# A nanobody against a Myxococcota ABM domain

The target is an ABM domain-containing protein from Myxococcota, possibly one domain of a longer chain. The binding site spans helices, β-strands and an adjoining loop.

Target sequence: MFGLFGTFVAVEGQREALTSKLLKVAELMEAVPACLLYVVSTSASQPDVVSVTEVWKDETAHGASLSMPGVRDLIRSTMPLVSSVPESTRFTPVGGKGLASLAGASNDAK

Starting nanobody: QVQLVESGGGLVQAGGSLRLSCAASGFTTEFLFDYWYRQAPGKEREWVAAIFSFSNRIRYADSVKGRFTISRDNAKNTVYLQMNSLKPEDTAVYYCNVIELIGFLDRERYWGQGTQVTVSA

A model of the two together, with the target as the first chain:
């Protein structure tokens, strides 16, 4: 498994617009079995921050997502809403509650 | 692979001007954050300027604001740093730095070799 956690700092007043764009990315990921988790979060204590947690089958599958229809257009329309380069950290998910269901969830698309 | 090549450094008297160039090749995406950094002898590398290719956002360190101008030529894939009103404290090796986004969160950082700028009193 391959994990990414990161934060965007929105341009002042644009956090809601940024969140909406990232939720559209999450919608695209519903059609991607190799994307096991894509969660968009906000923080009350950091009013300009939007965080994303991603889990993928492997790093190659994550890299291939750039070739999906609409992903590059979403990046292009999203990045003007971001005040700086996103901070991110790569993780290897090693265990925990919910991981077993992620491994078995590839057939739940409707 | 990605290559960054700086040029335009040299020796100049205080009050003079230089223009640095960073020619880039080998990126897989167009989502670039371009930076200039500098490192004086015995000091830590410090940020100088930034330009983001997709948002027209430009930022400067306070020490260079009003004297330095960063710009980008997308057709040549080249970043420039116009340095005016140079001071002896601007003496440093200047480095081109690029962060390429691979998706929304994943990224790669690249450094050039550096170009020497020396400002004589």

Residues are numbered sequentially along each chain, without an antibody numbering scheme. All structures and outcomes here are computed predictions, untested by experiment. Each mutant is made from and compared with the baseline, the best design so far.

## CDR1 and the tip of CDR3

The mutant T28R, F31I is predicted to impair binding. In CDR1, Arg28 only grazes target Arg72, as threonine does. Ile31 keeps target Ile75 and Arg76 but trades Arg72 for Met79, and binder Glu30 loses its salt bridge to Arg72. A smaller side chain and an added positive charge may both suit this arginine-bearing helix poorly.

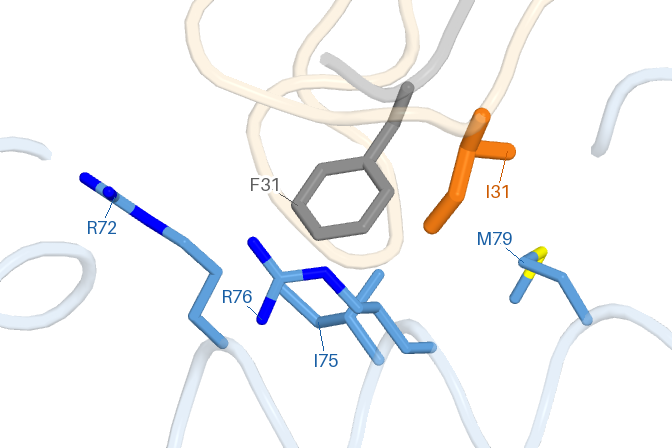
F31I beside target Arg72, Ile75, Arg76 and Met79, with the old side chain gray, the new one orange and target residues blue. Throughout, dashed lines are the polar contacts of just the one model drawn; a bond that most other predictions lack is treated as absent in the text.

With L105S and D106L in CDR3, computed binding is about unchanged. Ser105 gives up leucine's packing on target Gly6 and Phe8 but hydrogen-bonds to Glu54 and the Val52 backbone. Leu106 packs against target Arg90 where aspartate forms a salt bridge. Gains and losses may cancel, and the baseline stays.

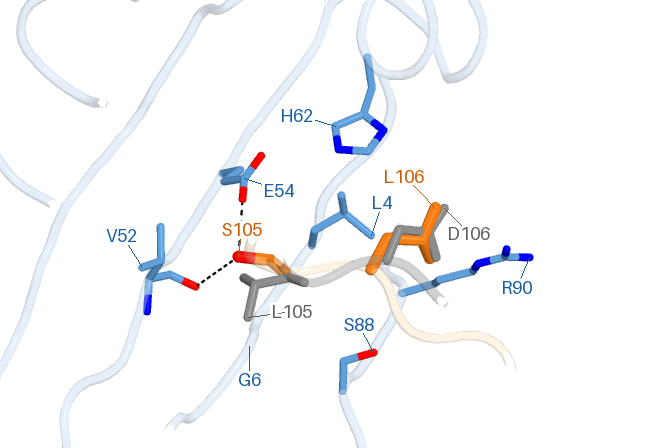
L105S and D106L with target Leu4, Val52, Glu54, His62 and Arg90.

A different pair at these positions, L105F and D106E, is predicted to improve binding. Phe105 covers more of the target's strands, adding Leu4 and Pro86; tiny Gly6 plausibly leaves room for the ring. The longer Glu106 keeps the salt bridge to target Arg90, hydrogen-bonds to His62 and no longer sits near the like-charged Glu59. Either may supply the gain, and both enter the baseline.

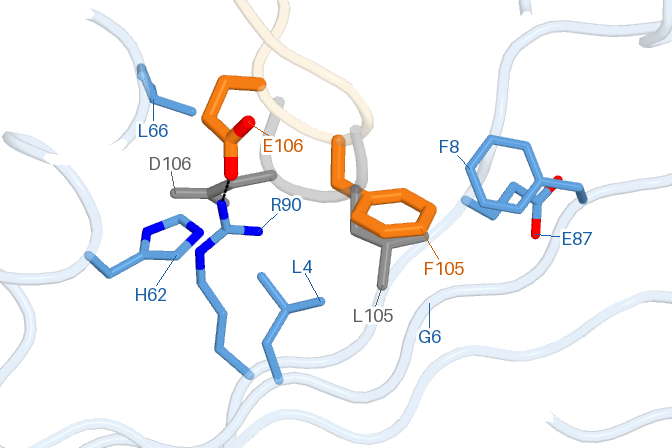
L105F and D106E with target Leu4, Gly6, Phe8, His62, Leu66 and Arg90.

The mutant E30D, R107S scores level with the baseline and is not kept. The shorter Asp30 pairs with target Arg76 but no longer Arg72, while Ser107 loses arginine's packing on target Val85. These particular contacts appear dispensable here.

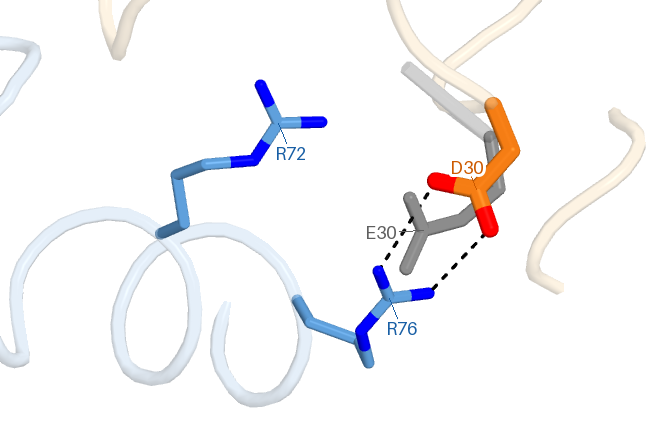
E30D with target Arg72 and Arg76.

## CDR3 against the helices

Computed binding goes down sharply with L101F and E106L. The model cannot place this mutant reliably, so its contacts are unknown. In the baseline, Leu101 rests on target Met79 and Pro86, and Glu106 engages His62 and Arg90. Since Leu106 is tolerated alongside Ser105, crowding by the rigid Phe101 is a plausible but unproven cause.

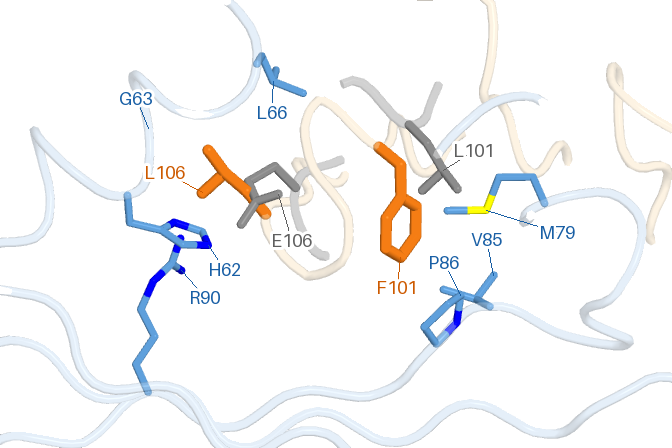
L101F and E106L with target His62, Leu66, Met79, Pro86 and Arg90.

The mutant E30Q, F104V scores far below the baseline, with no dependable binding geometry. Phe104 normally fills a hydrophobic pocket formed by target Phe8, Leu22, Val25, Leu74, Ile75, Thr78 and Met79. Valine is probably too short to fill it, although Gln30 also removes the charge that pairs with target Arg72 and Arg76.

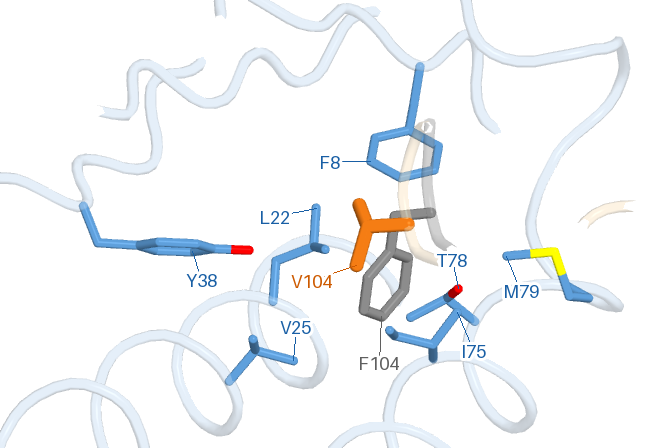
F104V with target Phe8, Leu22, Val25, Ile75, Thr78 and Met79.

Together, G103I and F104M are predicted to impair binding. Ile103 packs on target Leu66, Arg72 and Ile75, where glycine makes little contact, but Met104 retains only Phe8 and Ile75 of the pocket. Binder Glu30 and Phe31 also lose Arg72. The added surface contact apparently cannot offset a poorly filled pocket and a disturbed CDR1.

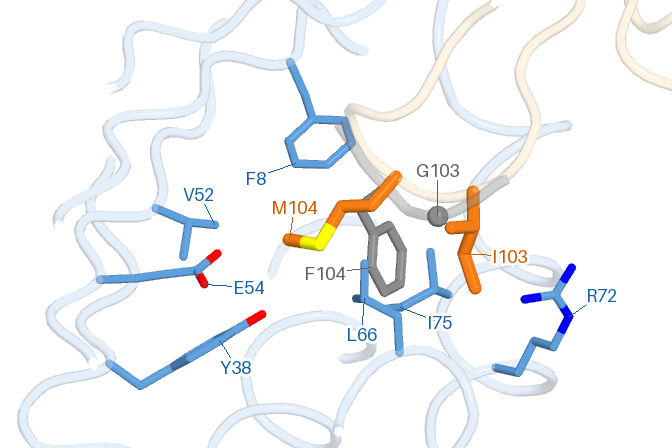
G103I and F104M with target Phe8, Leu66, Arg72 and Ile75.

For T28Y with L101D, computed binding goes down steeply, and the complex is too uncertain to interpret. Thr28 is peripheral, only brushing target Arg72, whereas Leu101 lies on target Met79 and Pro86. Placing a carboxylate against those nonpolar side chains is the likelier problem.

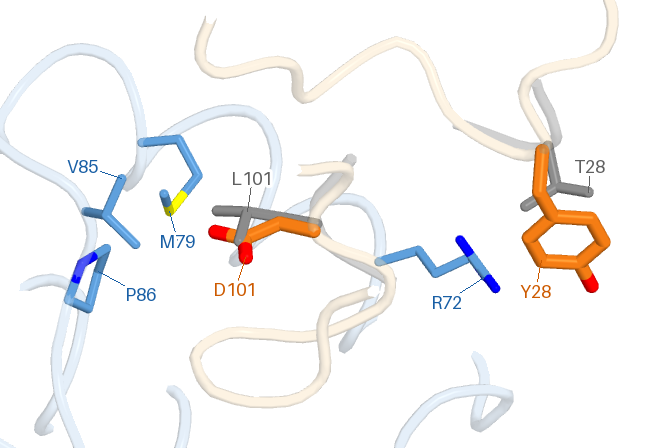
T28Y and L101D with target Arg72, Met79, Val85 and Pro86.

## The target loop and its surroundings

In CDR2, the pair F54A, S55N scores above the baseline. Ala54 keeps phenylalanine's contact with target Met79 and adds Pro80. Unlike serine, which has no stable contact, Asn55 hydrogen-bonds to the backbone of target Pro80 and Val82. Removing the ring may let CDR2 settle closer, with the amide satisfying exposed backbone groups at the helix end. Both replacements are carried forward.

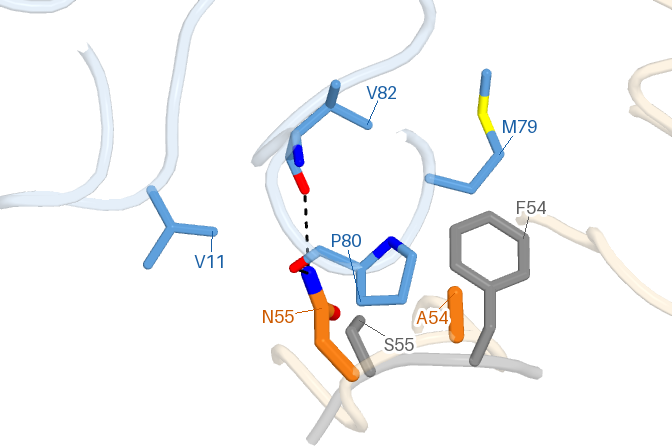
F54A and S55N with target Val11, Met79, Pro80 and Val82.

The replacements Y35N and R107K are predicted to impair binding. Asn35 loses tyrosine's light touch on target Val85. Lys107 keeps the charge but none of the contacts arginine makes in this baseline: Val85, the Pro86 backbone and a salt bridge to Glu87. Binder Leu101 also slips off Met79 and Pro86. Because Ser107 is tolerated in an earlier mutant, the loss of Tyr35, perhaps a support for CDR3, may contribute.

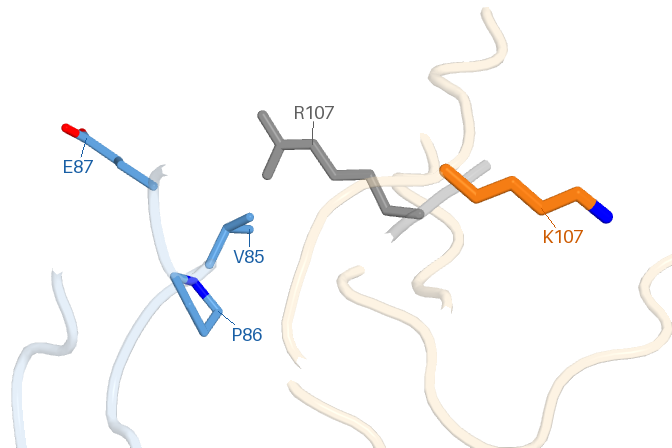
R107K with target Val85, Pro86 and Glu87.

Combining R57Y and F104Y leaves computed binding essentially unchanged. Tyr57 adds target Val11 to arginine's contact with Ser83. Tyr104 occupies the pocket and hydrogen-bonds to target Thr78 but loses Leu74. The new bond may merely repay the cost of burying a hydroxyl. Neither replacement is kept.

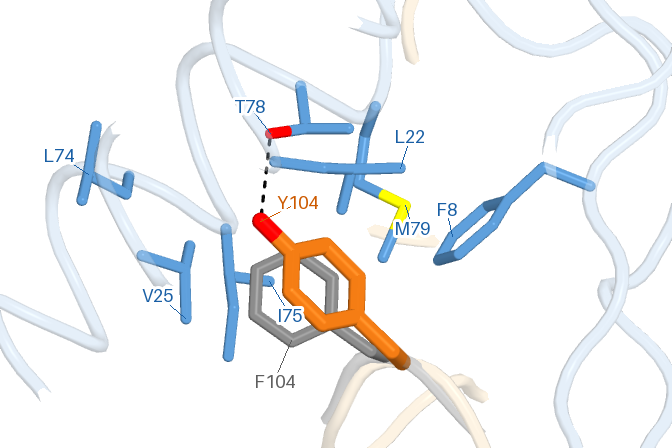
F104Y with target Phe8, Leu22, Val25, Leu74, Ile75, Thr78 and Met79.

With S53L and L101M, computed binding goes up. Residue 53 has no persistent target contact as serine or leucine, so any effect is probably indirect. Met101 keeps target Met79 and Pro86 and adds Val85, suggesting that a flexible nonpolar chain fits this patch. Binder Phe33 takes over Met79 and Val82 from binder Phe52, and Glu106 hydrogen-bonds to target His62. This mutant becomes the baseline.

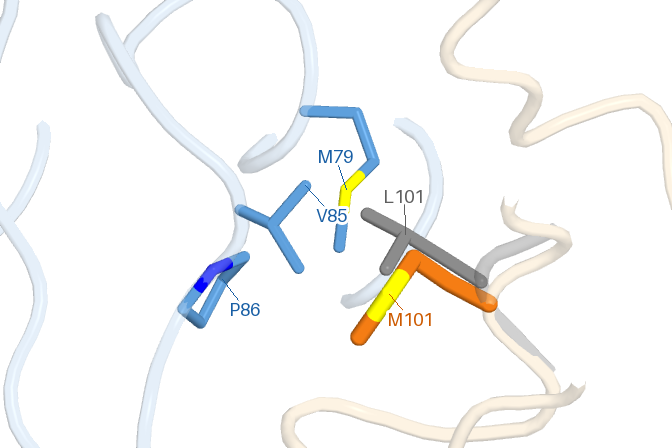
L101M with target Met79, Val85 and Pro86.

## The pocket and its flanks

The mutant I102V, F104Y scores below the baseline. Residue 102 only skims the target in either form. Tyr104 hydrogen-bonds to target Thr78 and now also to the backbone of Leu74 and Ile75, while binder Met101 loses Pro86 and Phe105 loses Thr7. Accommodating the hydroxyl may shift CDR3 at its neighbors' expense.

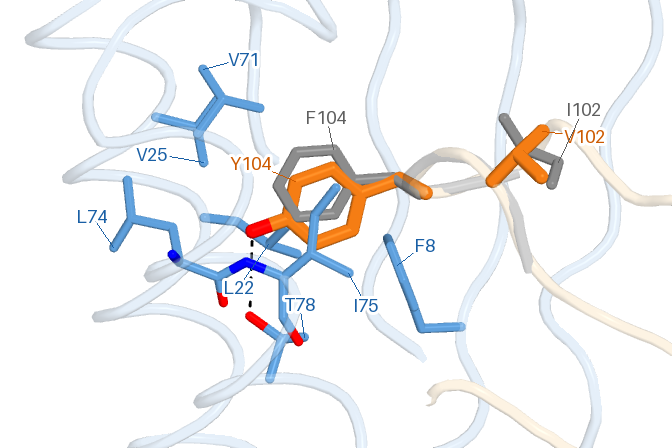
I102V and F104Y with target Phe8, Leu22, Val25, Leu74, Ile75 and Thr78.

Pairing F52N with F104Y is predicted to impair binding. Tyr104 makes the same hydrogen bonds as in the previous mutant. Asn52 abandons phenylalanine's packing on target Ser83 and Ser84, and binder Phe33 and Arg57 lose contacts nearby. Weaker coverage of the target loop could thus share responsibility with the tyrosine.

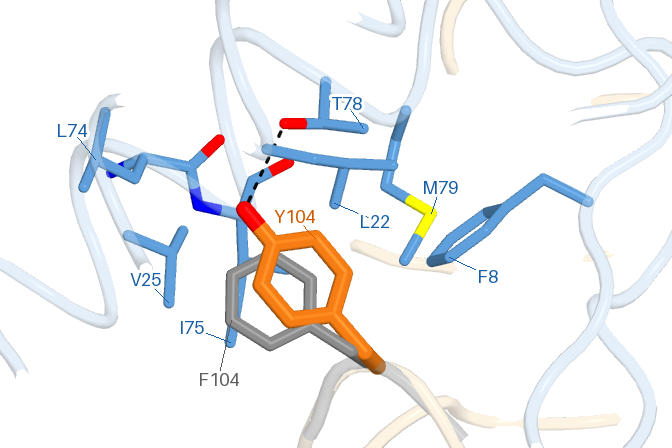
F104Y with target Phe8, Leu22, Val25, Leu74, Ile75, Thr78 and Met79.

Made on the current baseline, R57Y with F104Y scores far below it. Tyr57 again adds target Val11, while Tyr104 keeps the pocket contacts and bonds to the Leu74 and Ile75 backbone rather than to Thr78. These contacts do not explain so large a drop. The same pair is neutral before S53L and L101M, so its predicted effect depends on the surrounding sequence.

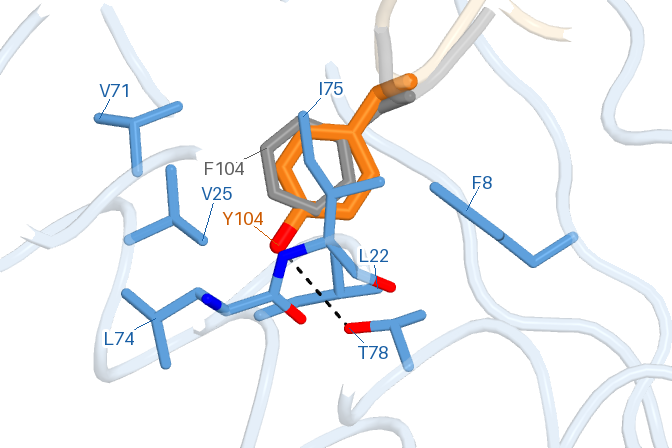
F104Y with target Phe8, Leu22, Val25, Val71, Leu74, Ile75 and Thr78.

Computed binding goes down with I99V and E106F. Val99 packs on target Val85 just as isoleucine does. Phe106 lies against target His62 and Arg90 but loses glutamate's hydrogen bond to His62 and its contact with Leu66, and binder Phe105 loses Leu4. The ring may be too bulky for this polar edge.

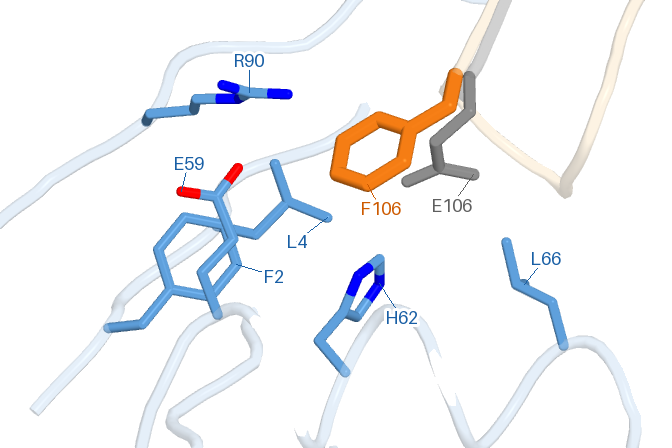
E106F with target Leu4, Glu59, His62, Leu66 and Arg90.

## What the target wants

The best design carries S53L, F54A, S55N, L101M, L105F and D106E. It scores far above the starting nanobody, and its interface is predicted with confidence.

Final sequence: QVQLVESGGGLVQAGGSLRLSCAASGFTTEFLFDYWYRQAPGKEREWVAAIFLANNRIRYADSVKGRFTISRDNAKNTVYLQMNSLKPEDTAVYYCNVIEMIGFFERERYWGQGTQVTVSA

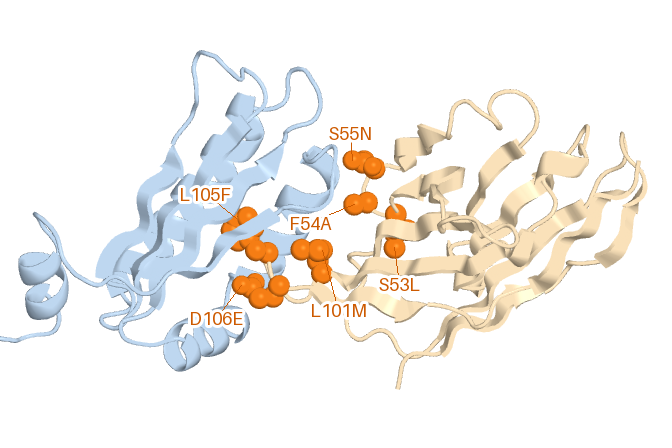
The final complex, with the target pale blue, the binder pale orange and side chains that differ from the start as orange spheres.

Since every mutant pairs two replacements, preferences at single positions remain inferences. The predictions favor a hydrophobic CDR3 core: phenylalanine at 104 in the pocket around target Phe8, Leu22 and Ile75, phenylalanine at 105 across the strands, and a flexible nonpolar residue such as methionine at 101 over Met79, Val85 and Pro86.

Around that core, they favor glutamate at 106 by target His62, and a small residue at 54 with asparagine at 55 to meet the Pro80 and Val82 backbone. The best design also retains an acid at 30 facing target Arg72 and Arg76, and aromatic rings at 31, 33 and 52 along the helix and loop.

The predictions argue against smaller or nonaromatic residues at 104, aspartate or a ring at 101, and a ring at 106. Tyrosine at 104 is at best neutral despite its extra hydrogen bonds, so added contacts alone do not ensure better predicted binding.